# Substitutions in a minibinder against a lytic cellulose monooxygenase

The target is a lytic cellulose monooxygenase (C4-dehydrogenating) from sordariomyceta, or possibly one domain of it.

Target sequence: MRFDLLALSAFAPLVAAHGAVTSYIIDGTTYPGYEGFSPASSPKTIQFQWPNYDPTMTVSDAKMRCNGGTSAQLSATVQAGSNVTAVWKQWTHEQGPVQVWLFKCPGAFGSSCKGDGKGWFKIDEMGMWGGKLNSANWGTALIVKNHQWSSEIPKNMAPGNYLIRHELLALHQANTPQFYAECAQIVVQGSGNAVPPSDYLYSIPTYAPQNDPGVTIDIYSSKATTYTPPGGRVWSGFQF

Starting binder sequence: MTLKEEYEKLKDMYIELMRKLKKKLKDDDDKESIKSLIKYLETKAEKLTGDEEDINNFAKLIKKFYKIYFGK

Predicted starting complex, target first:
């Protein structure tokens, strides 16, 4: 009998998780984003346009940054120390981390702020709690349940124009990571002057290697009891 | 706020969250997830350093779970 040799993952269907940030809630105001497959337009929005709900699987793919978007028509004002809430109209996969990144624009939004330098820093993340990778105790499981994720803008962070990037990494397919990332334009106000140290800064794409144990992982066969999200530490807003 | 003041605030927030989670555990809903969360937070607390970045990030974690389970 040769079924084990013949059937080893060769024809297992690639089940793509589907979802994208479709709106934001900031200071009680809902800001619409893009929706649907191949969205050509939407209401005026703070969100970078994205092409469809499909994942990106390769850490070096340009879609890792902002799902192929480059700029938006609007921006939202947020106070340092206040929350930005991202809303997923649809999200179905429970296993994987949530990560939230910022990029400080050197100036105005638009062509001068595409997020294409080593300036991305993480402000929030949720991996796994509990001792079993094949469980429902993941940051993305909370999004399946709640359809949203709130992150505090660091209270002491320097004011300015920022990109905010919400990433979901679906791990439900063994050794086949599925990245979903969308970006929006926020104007951070406040009296602080904190900036992340250089060792908190990353380029996106390729903030982690493809073989990172938090990227390429088999959650069904691994006996690991902990999970470390890729992409380094969360910056709390504290200046060292 | 001083680091000592931040640590004392974190301790108070942690104690309150753990008290509410343990009370919620007696509810049939989400029982396994609540057990796992309690153990996770206990492990994090045991490994907490005096490093201000670590204190601040654990405080953010406590606030997040409080909002998720007991928000508003």
């Amino acid at each position: 009998m040769r079924f084990d040799l013949l059937a080893l993952s060769a024809f297992a269907p690639l089940v793509a998780a589907h979802g994208a940030v479709t709106s934001y809630i900031i200071d009680g105001t809902t800001y619409p984003g893009y929706e649907g497959f191949s969205p050509a337009s939407s209401p005026k929005t703070i969100q970078f346009q994205w092409p469809n709900y499909d994942p990106t699987m390769t850490v070096s793919d340009a879609k890792m940054r902002c799902n192929g978007g480059t700029s938006a028509q609007l921006s939202a004002t947020v106070q340092a120390g206040s929350n930005v809430t991202a809303v997923w109209k649809q999200w179905t996969h429970e296993q994987g981390p949530v990560q939230v990144w910022l990029f400080k624009c050197p100036g105005a939004f638009g062509s001068s702020c595409k997020g294409d330098g080593k300036g991305w820093f993480k402000i929030d993340e949720m991996g796994m709690w509990g001792g079993k990778l094949n469980s429902a105790n993941w940051g993305t499981a909370l999004i399946v349940k709640n359809h949203q994720w709130s992150s505090e803008i660091p209270k002491n962070m320097a004011p300015g124009n920022y990109l905010i990037r919400h990433e979901l990494l679906a791990l439900h397919q063994a050794n086949t990571p599925q990245f979903y990332a969308e970006c929006a334009q926020i104007v951070v106000q406040g009296s602080g002057n904190a900036v992340p140290p250089s060792d908190y800064l990353y380029s996106i794409p390729t903030y982690a290697p493809q073989n990172d144990p938090g990227v390429t992982i088999d959650i069904y066969s691994s006996k690991a009891t902990t999970y470390t999200p890729p992409g380094g530490r969360v910056w709390s807003g504290f200046q060292f | 706020m001083t680091l000592k003041e931040e640590y004392e605030k974190l301790k108070d927030m942690y104690i309150e969250l753990m008290r509410k989670l343990k009370k919620k555990l007696k509810d049939d809903d989400d029982k396994e997830s609540i057990k796992s969360l309690i153990k996770y937070l206990e492990t994090k607390a045991e490994k907490l350093t005096g490093d201000e970045e670590d204190i601040n990030n654990f405080a953010k974690l406590i606030k997040k779970f409080y909002k998720i389970y007991f928000g508003k």

All structures and binding outcomes here come from a structure prediction model, and none has been measured experimentally.

1. The starting binder is the first template. Y40R replaces a tyrosine on its second helix that rests against target W129. Predicted binding is reduced. The arginine still lies on W129, and the backbone of binder S33 gains a hydrogen bond to that tryptophan, but an aromatic ring probably suits the indole better than a flexible, charged chain.

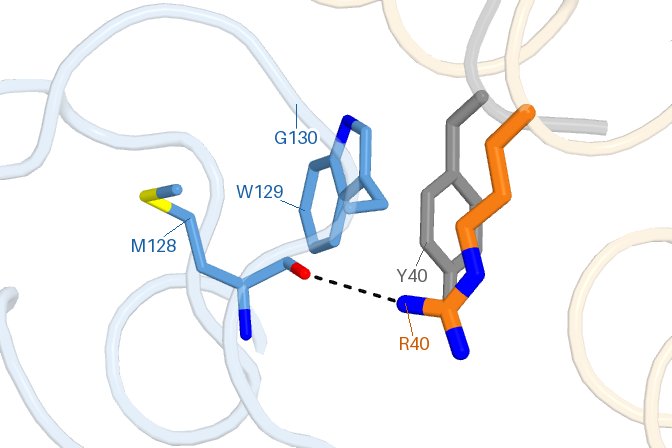
Y40R beside target M128, W129 and G130, with the old side chain in gray, the new one in orange and target residues in blue. The close-ups each come from a single predicted structure, whose polar contacts are dashed; the text goes by what most predictions agree on, which may be fewer bonds.

2. K64L and K67S come together on the third helix. Binder K64 forms a salt bridge with target D124, leans on W149 and hydrogen-bonds to the S150 backbone, while K67 has no stable contact. The variant scores below the template. L64 meets target M126 and W149 but makes neither polar interaction. Their loss is the likely cost, although K67S is not tested separately.

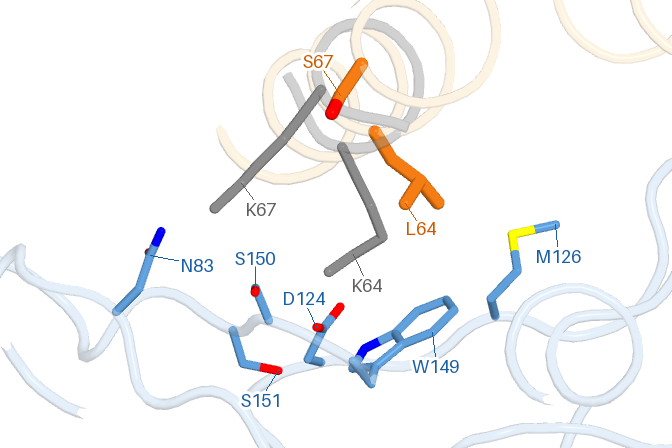
K64L and K67S, with target D124, M126, W149 and S150.

3. This variant combines E53V and K60D. Binder E53 hydrogen-bonds to target Y200 and S236 and lies against W235 and F240, while binder K60 bonds to the backbone of target I123. Predicted affinity decreases sharply. The binder cannot be placed reliably, so there are no new contacts to read. Either substitution could remove hydrogen bonds, and the blame cannot be divided.

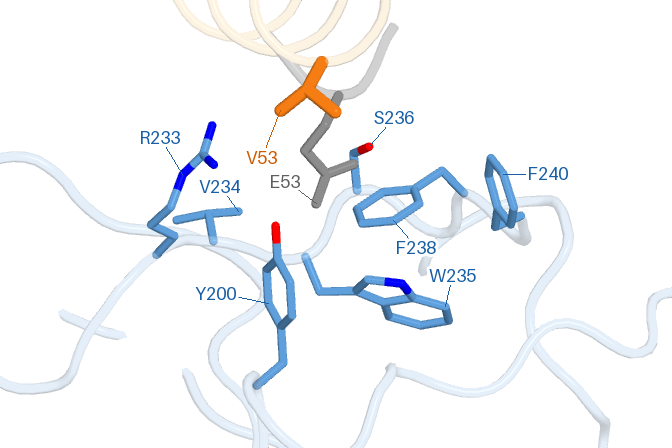
E53V among target Y200, W235, S236 and F240.

4. N56Q lengthens a binder amide that touches and hydrogen-bonds to target S236. Predicted binding is essentially unchanged, and the template keeps N56. Glutamine makes the same interactions, which suggests there is room for the extra methylene but little to gain from it.

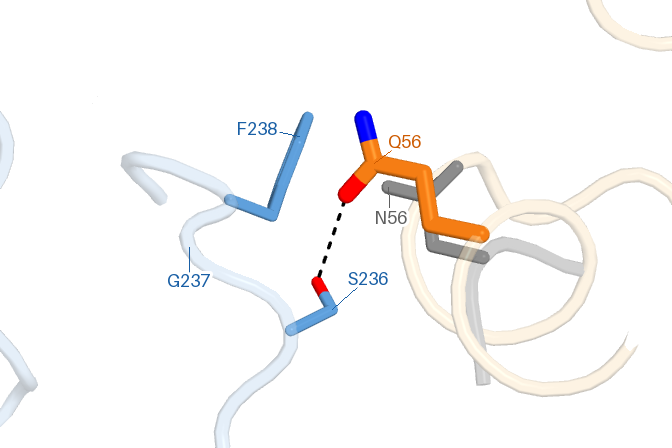
N56Q next to target S236, G237 and F238.

5. E53D shortens the binder acid that bonds to target Y200 and S236. The variant scores about level with the template and is not carried forward. Aspartate keeps the hydrogen bonds and gives up the packing on W235 and F240, while both it and binder D51 form salt bridges with target R233. These gains and losses may roughly cancel.

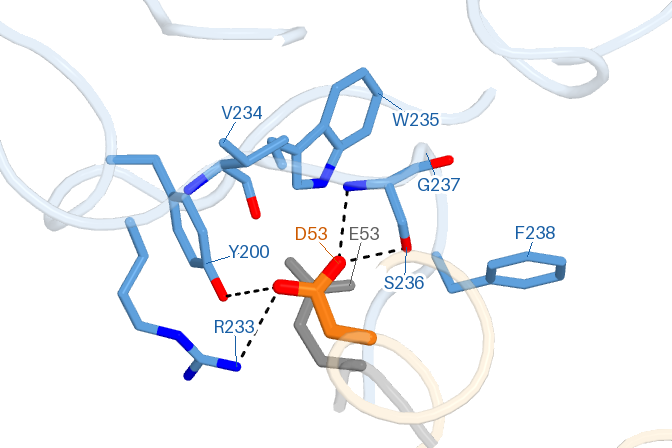
E53D with target Y200, R233 and S236.

6. E53R reverses the charge of that same partner of target Y200 and S236. This variant is predicted to bind worse. Arginine reaches target F240, but loses the hydrogen bonds and brings a positive charge close to target R233. Both effects plausibly count against it.

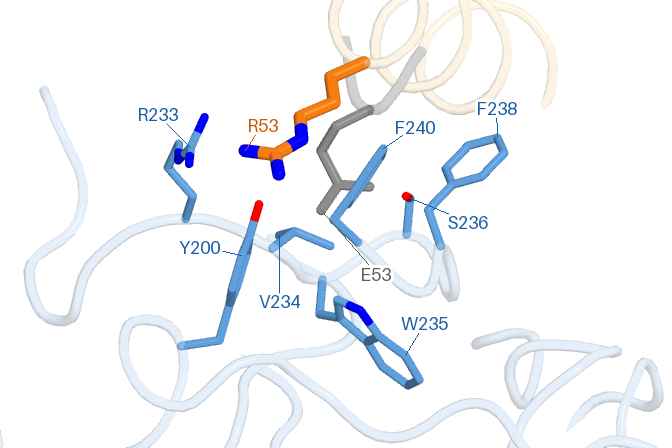
E53R with target Y200, R233, S236 and F240.

7. On the second helix, L37T puts a small polar residue in place of a leucine that sits against target W129. Predicted affinity decreases. Threonine trades that packing for a hydrogen bond to W129, and binder K64 loses its bond to the target S150 backbone. The tryptophan seems better served by nonpolar cover.

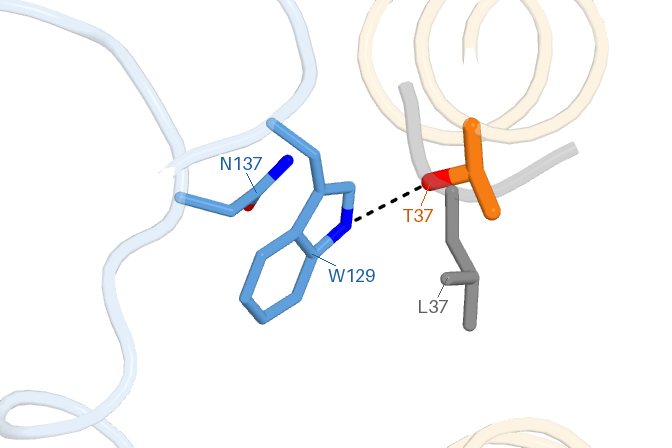
L37T near target W129 and N137.

8. D51M changes a binder loop residue with no lasting target contact, and E53Y replaces the glutamate bonded to target Y200 and S236. Together they score below the template. M51 finds no steady partner, and Y53 only grazes target Y200 and R233. The lost hydrogen bonds are the likelier cause, though D51M may contribute.

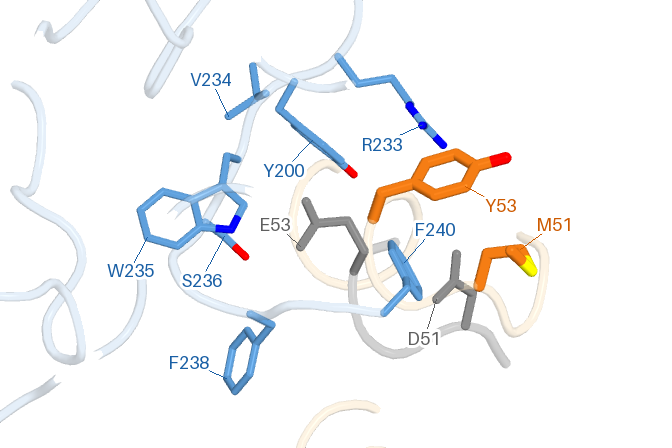
E53Y and D51M, with target Y200, R233 and S236.

9. E53H offers target Y200 and S236 an imidazole in place of their carboxylate partner. Predicted binding is reduced. Histidine fits against target Y200, S236, F238 and F240 and bonds to the F238 backbone. That apparently does not make up for the missing hydrogen bonds to Y200 and S236.

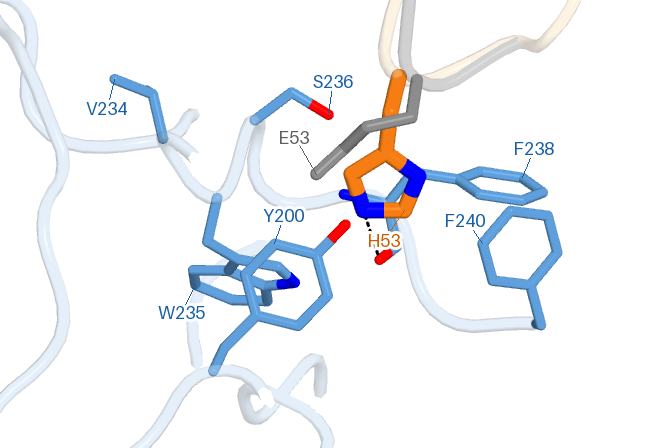
E53H among target Y200, S236, F238 and F240.

10. With E53F, a phenyl ring takes the glutamate's place beside target Y200 and S236. The variant is predicted to bind worse. Phenylalanine contacts target Y200, R233 and F238, but its side chain cannot supply the old hydrogen bonds. Despite the surrounding aromatics, this site appears to prefer a well-placed polar group.

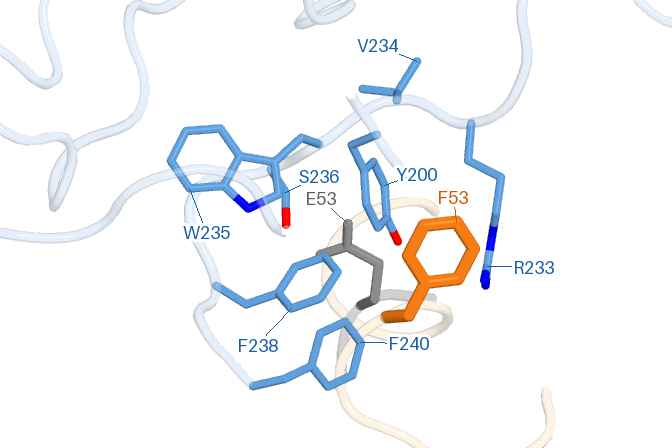
E53F with target Y200, R233 and F238.

11. L37D and K64E introduce acids where the binder's leucine covers target W129 and its lysine pairs with target D124. The variant scores far below the template, and no dependable binding arrangement emerges. A carboxylate against the indole and another facing D124 would both be expected to hurt, but their effects cannot be separated.

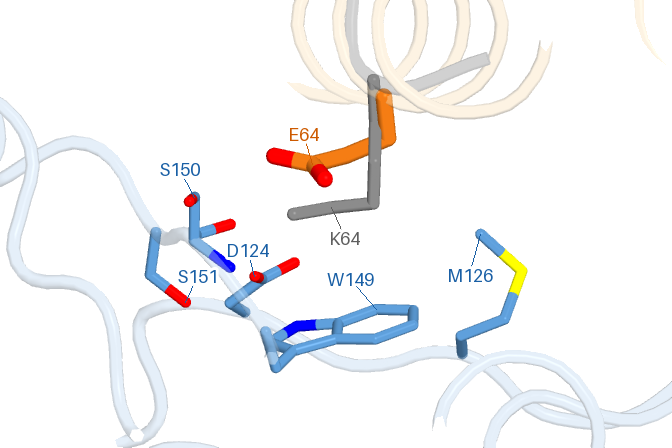
K64E laid onto the template's pose, with target D124, M126, W149 and S150.

12. E6Y alters a first-helix residue with no consistent target contact, while E53N puts an amide in place of the acid bonded to target Y200 and S236. Predicted binding is improved, and both substitutions enter the template. N53 keeps those hydrogen bonds, including the one to the S236 backbone, and adds a bond to the target V234 backbone. Y6 and binder N56 settle against target F238, and binder L3 and E52 against F240. The gain could come from the polar network, the wider aromatic packing or both, since neither substitution is tested alone.

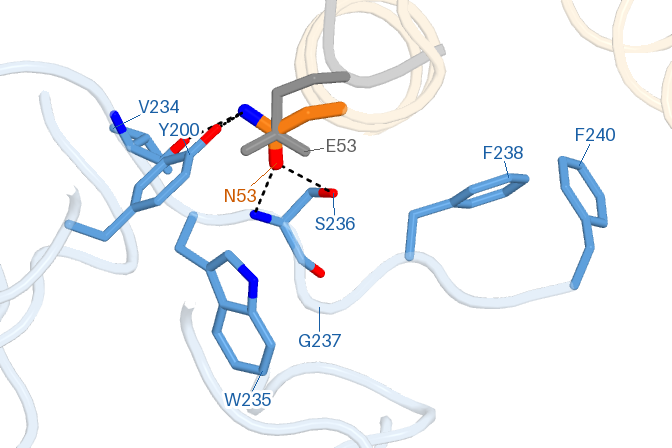
E53N with target Y200, V234, S236 and F238.

13. K64R exchanges one base for another. In the current template, the lysine pairs with target D124, touches M126 and W149, and bonds to the S150 backbone. Predicted affinity increases, and R64 is kept. Arginine has the same partners, so its contacts alone do not explain the gain. The broader guanidinium may fit them better, and elsewhere binder L61 now meets target M126 and binder S36 meets target G130.

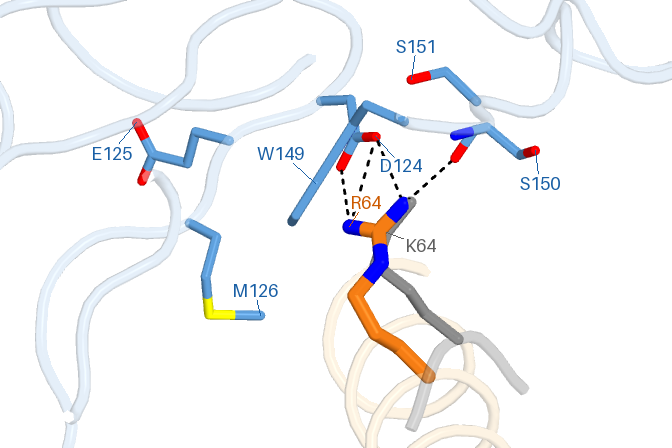
K64R beside target D124, M126, W149 and S150.

14. N53V places a branched hydrocarbon where the binder's asparagine bonds to target Y200, S236 and the V234 backbone. Predicted binding is greatly reduced. Valine hardly reaches any of them, and binder S36 loses its contact with target G130. As a lone substitution, it gives good reason to think the hydrogen bonds at position 53 anchor this end of the interface.

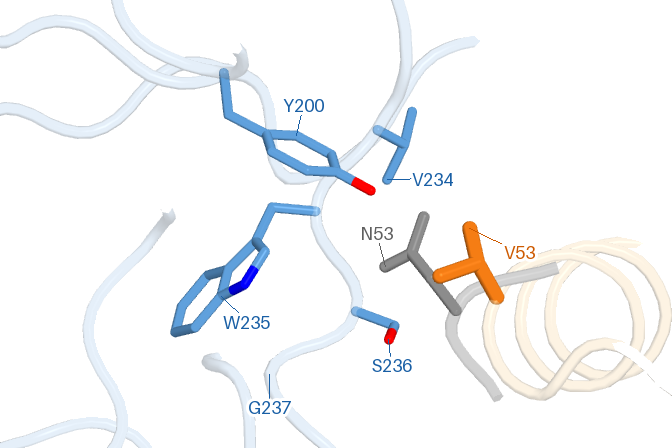
N53V with target Y200, V234 and S236.

15. Near the end of the third helix, I68E replaces an isoleucine resting on target L142. The variant scores above the template and takes its place. Glutamate stays against L142 while adding a salt bridge to target K145 and a hydrogen bond to N146, and binder Y40 picks up target M126. The glutamate's methylenes probably preserve the nonpolar contact while its tip reaches polar partners that isoleucine cannot use.

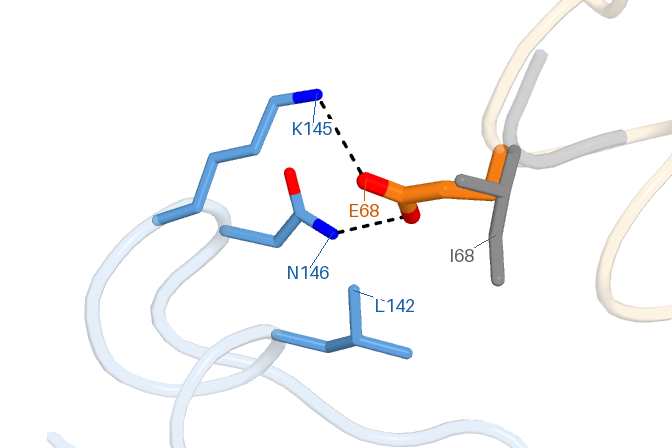
I68E beside target L142, K145 and N146.

The best design carries E6Y, E53N, K64R and I68E. It is predicted to bind far better than the starting binder, and its interface is modelled with confidence.

Final binder sequence: MTLKEYYEKLKDMYIELMRKLKKKLKDDDDKESIKSLIKYLETKAEKLTGDENDINNFAKLIKRFYKEYFGK

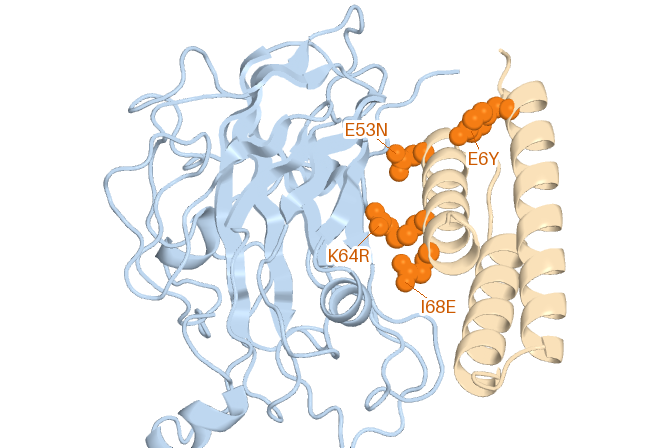
The final complex, with the target in pale blue, the binder in pale orange and the side chains that differ from the start as orange spheres.

Against this target, the predictions favor a side chain at binder position 53 that hydrogen-bonds to both target Y200 and S236. Asparagine does so in the best design, and glutamate and aspartate also serve. Position 64 favors a positive charge opposite target D124, with arginine ahead of lysine, and position 68 favors glutamate over isoleucine beside target K145 and N146.

The modelled nonpolar contacts fall into two main patches. Binder L37, Y40, L61 and F65 cover the surface formed by target M126 and W129, though L61 and F65 are never varied. Binder L3 and Y6 help cover target F238 and F240, though the separate value of Y6 is unknown.

The predictions argue against valine, arginine or an aromatic ring at position 53, against threonine at 37 and against arginine at 40. On the less direct evidence of paired substitutions, they also discourage acids at 37, 60 and 64, and leucine at 64. Overall, they favor keeping W129 under hydrophobic side chains and adding contacts while the existing hydrogen bonds to Y200 and S236 and the salt bridge to D124 stay in place.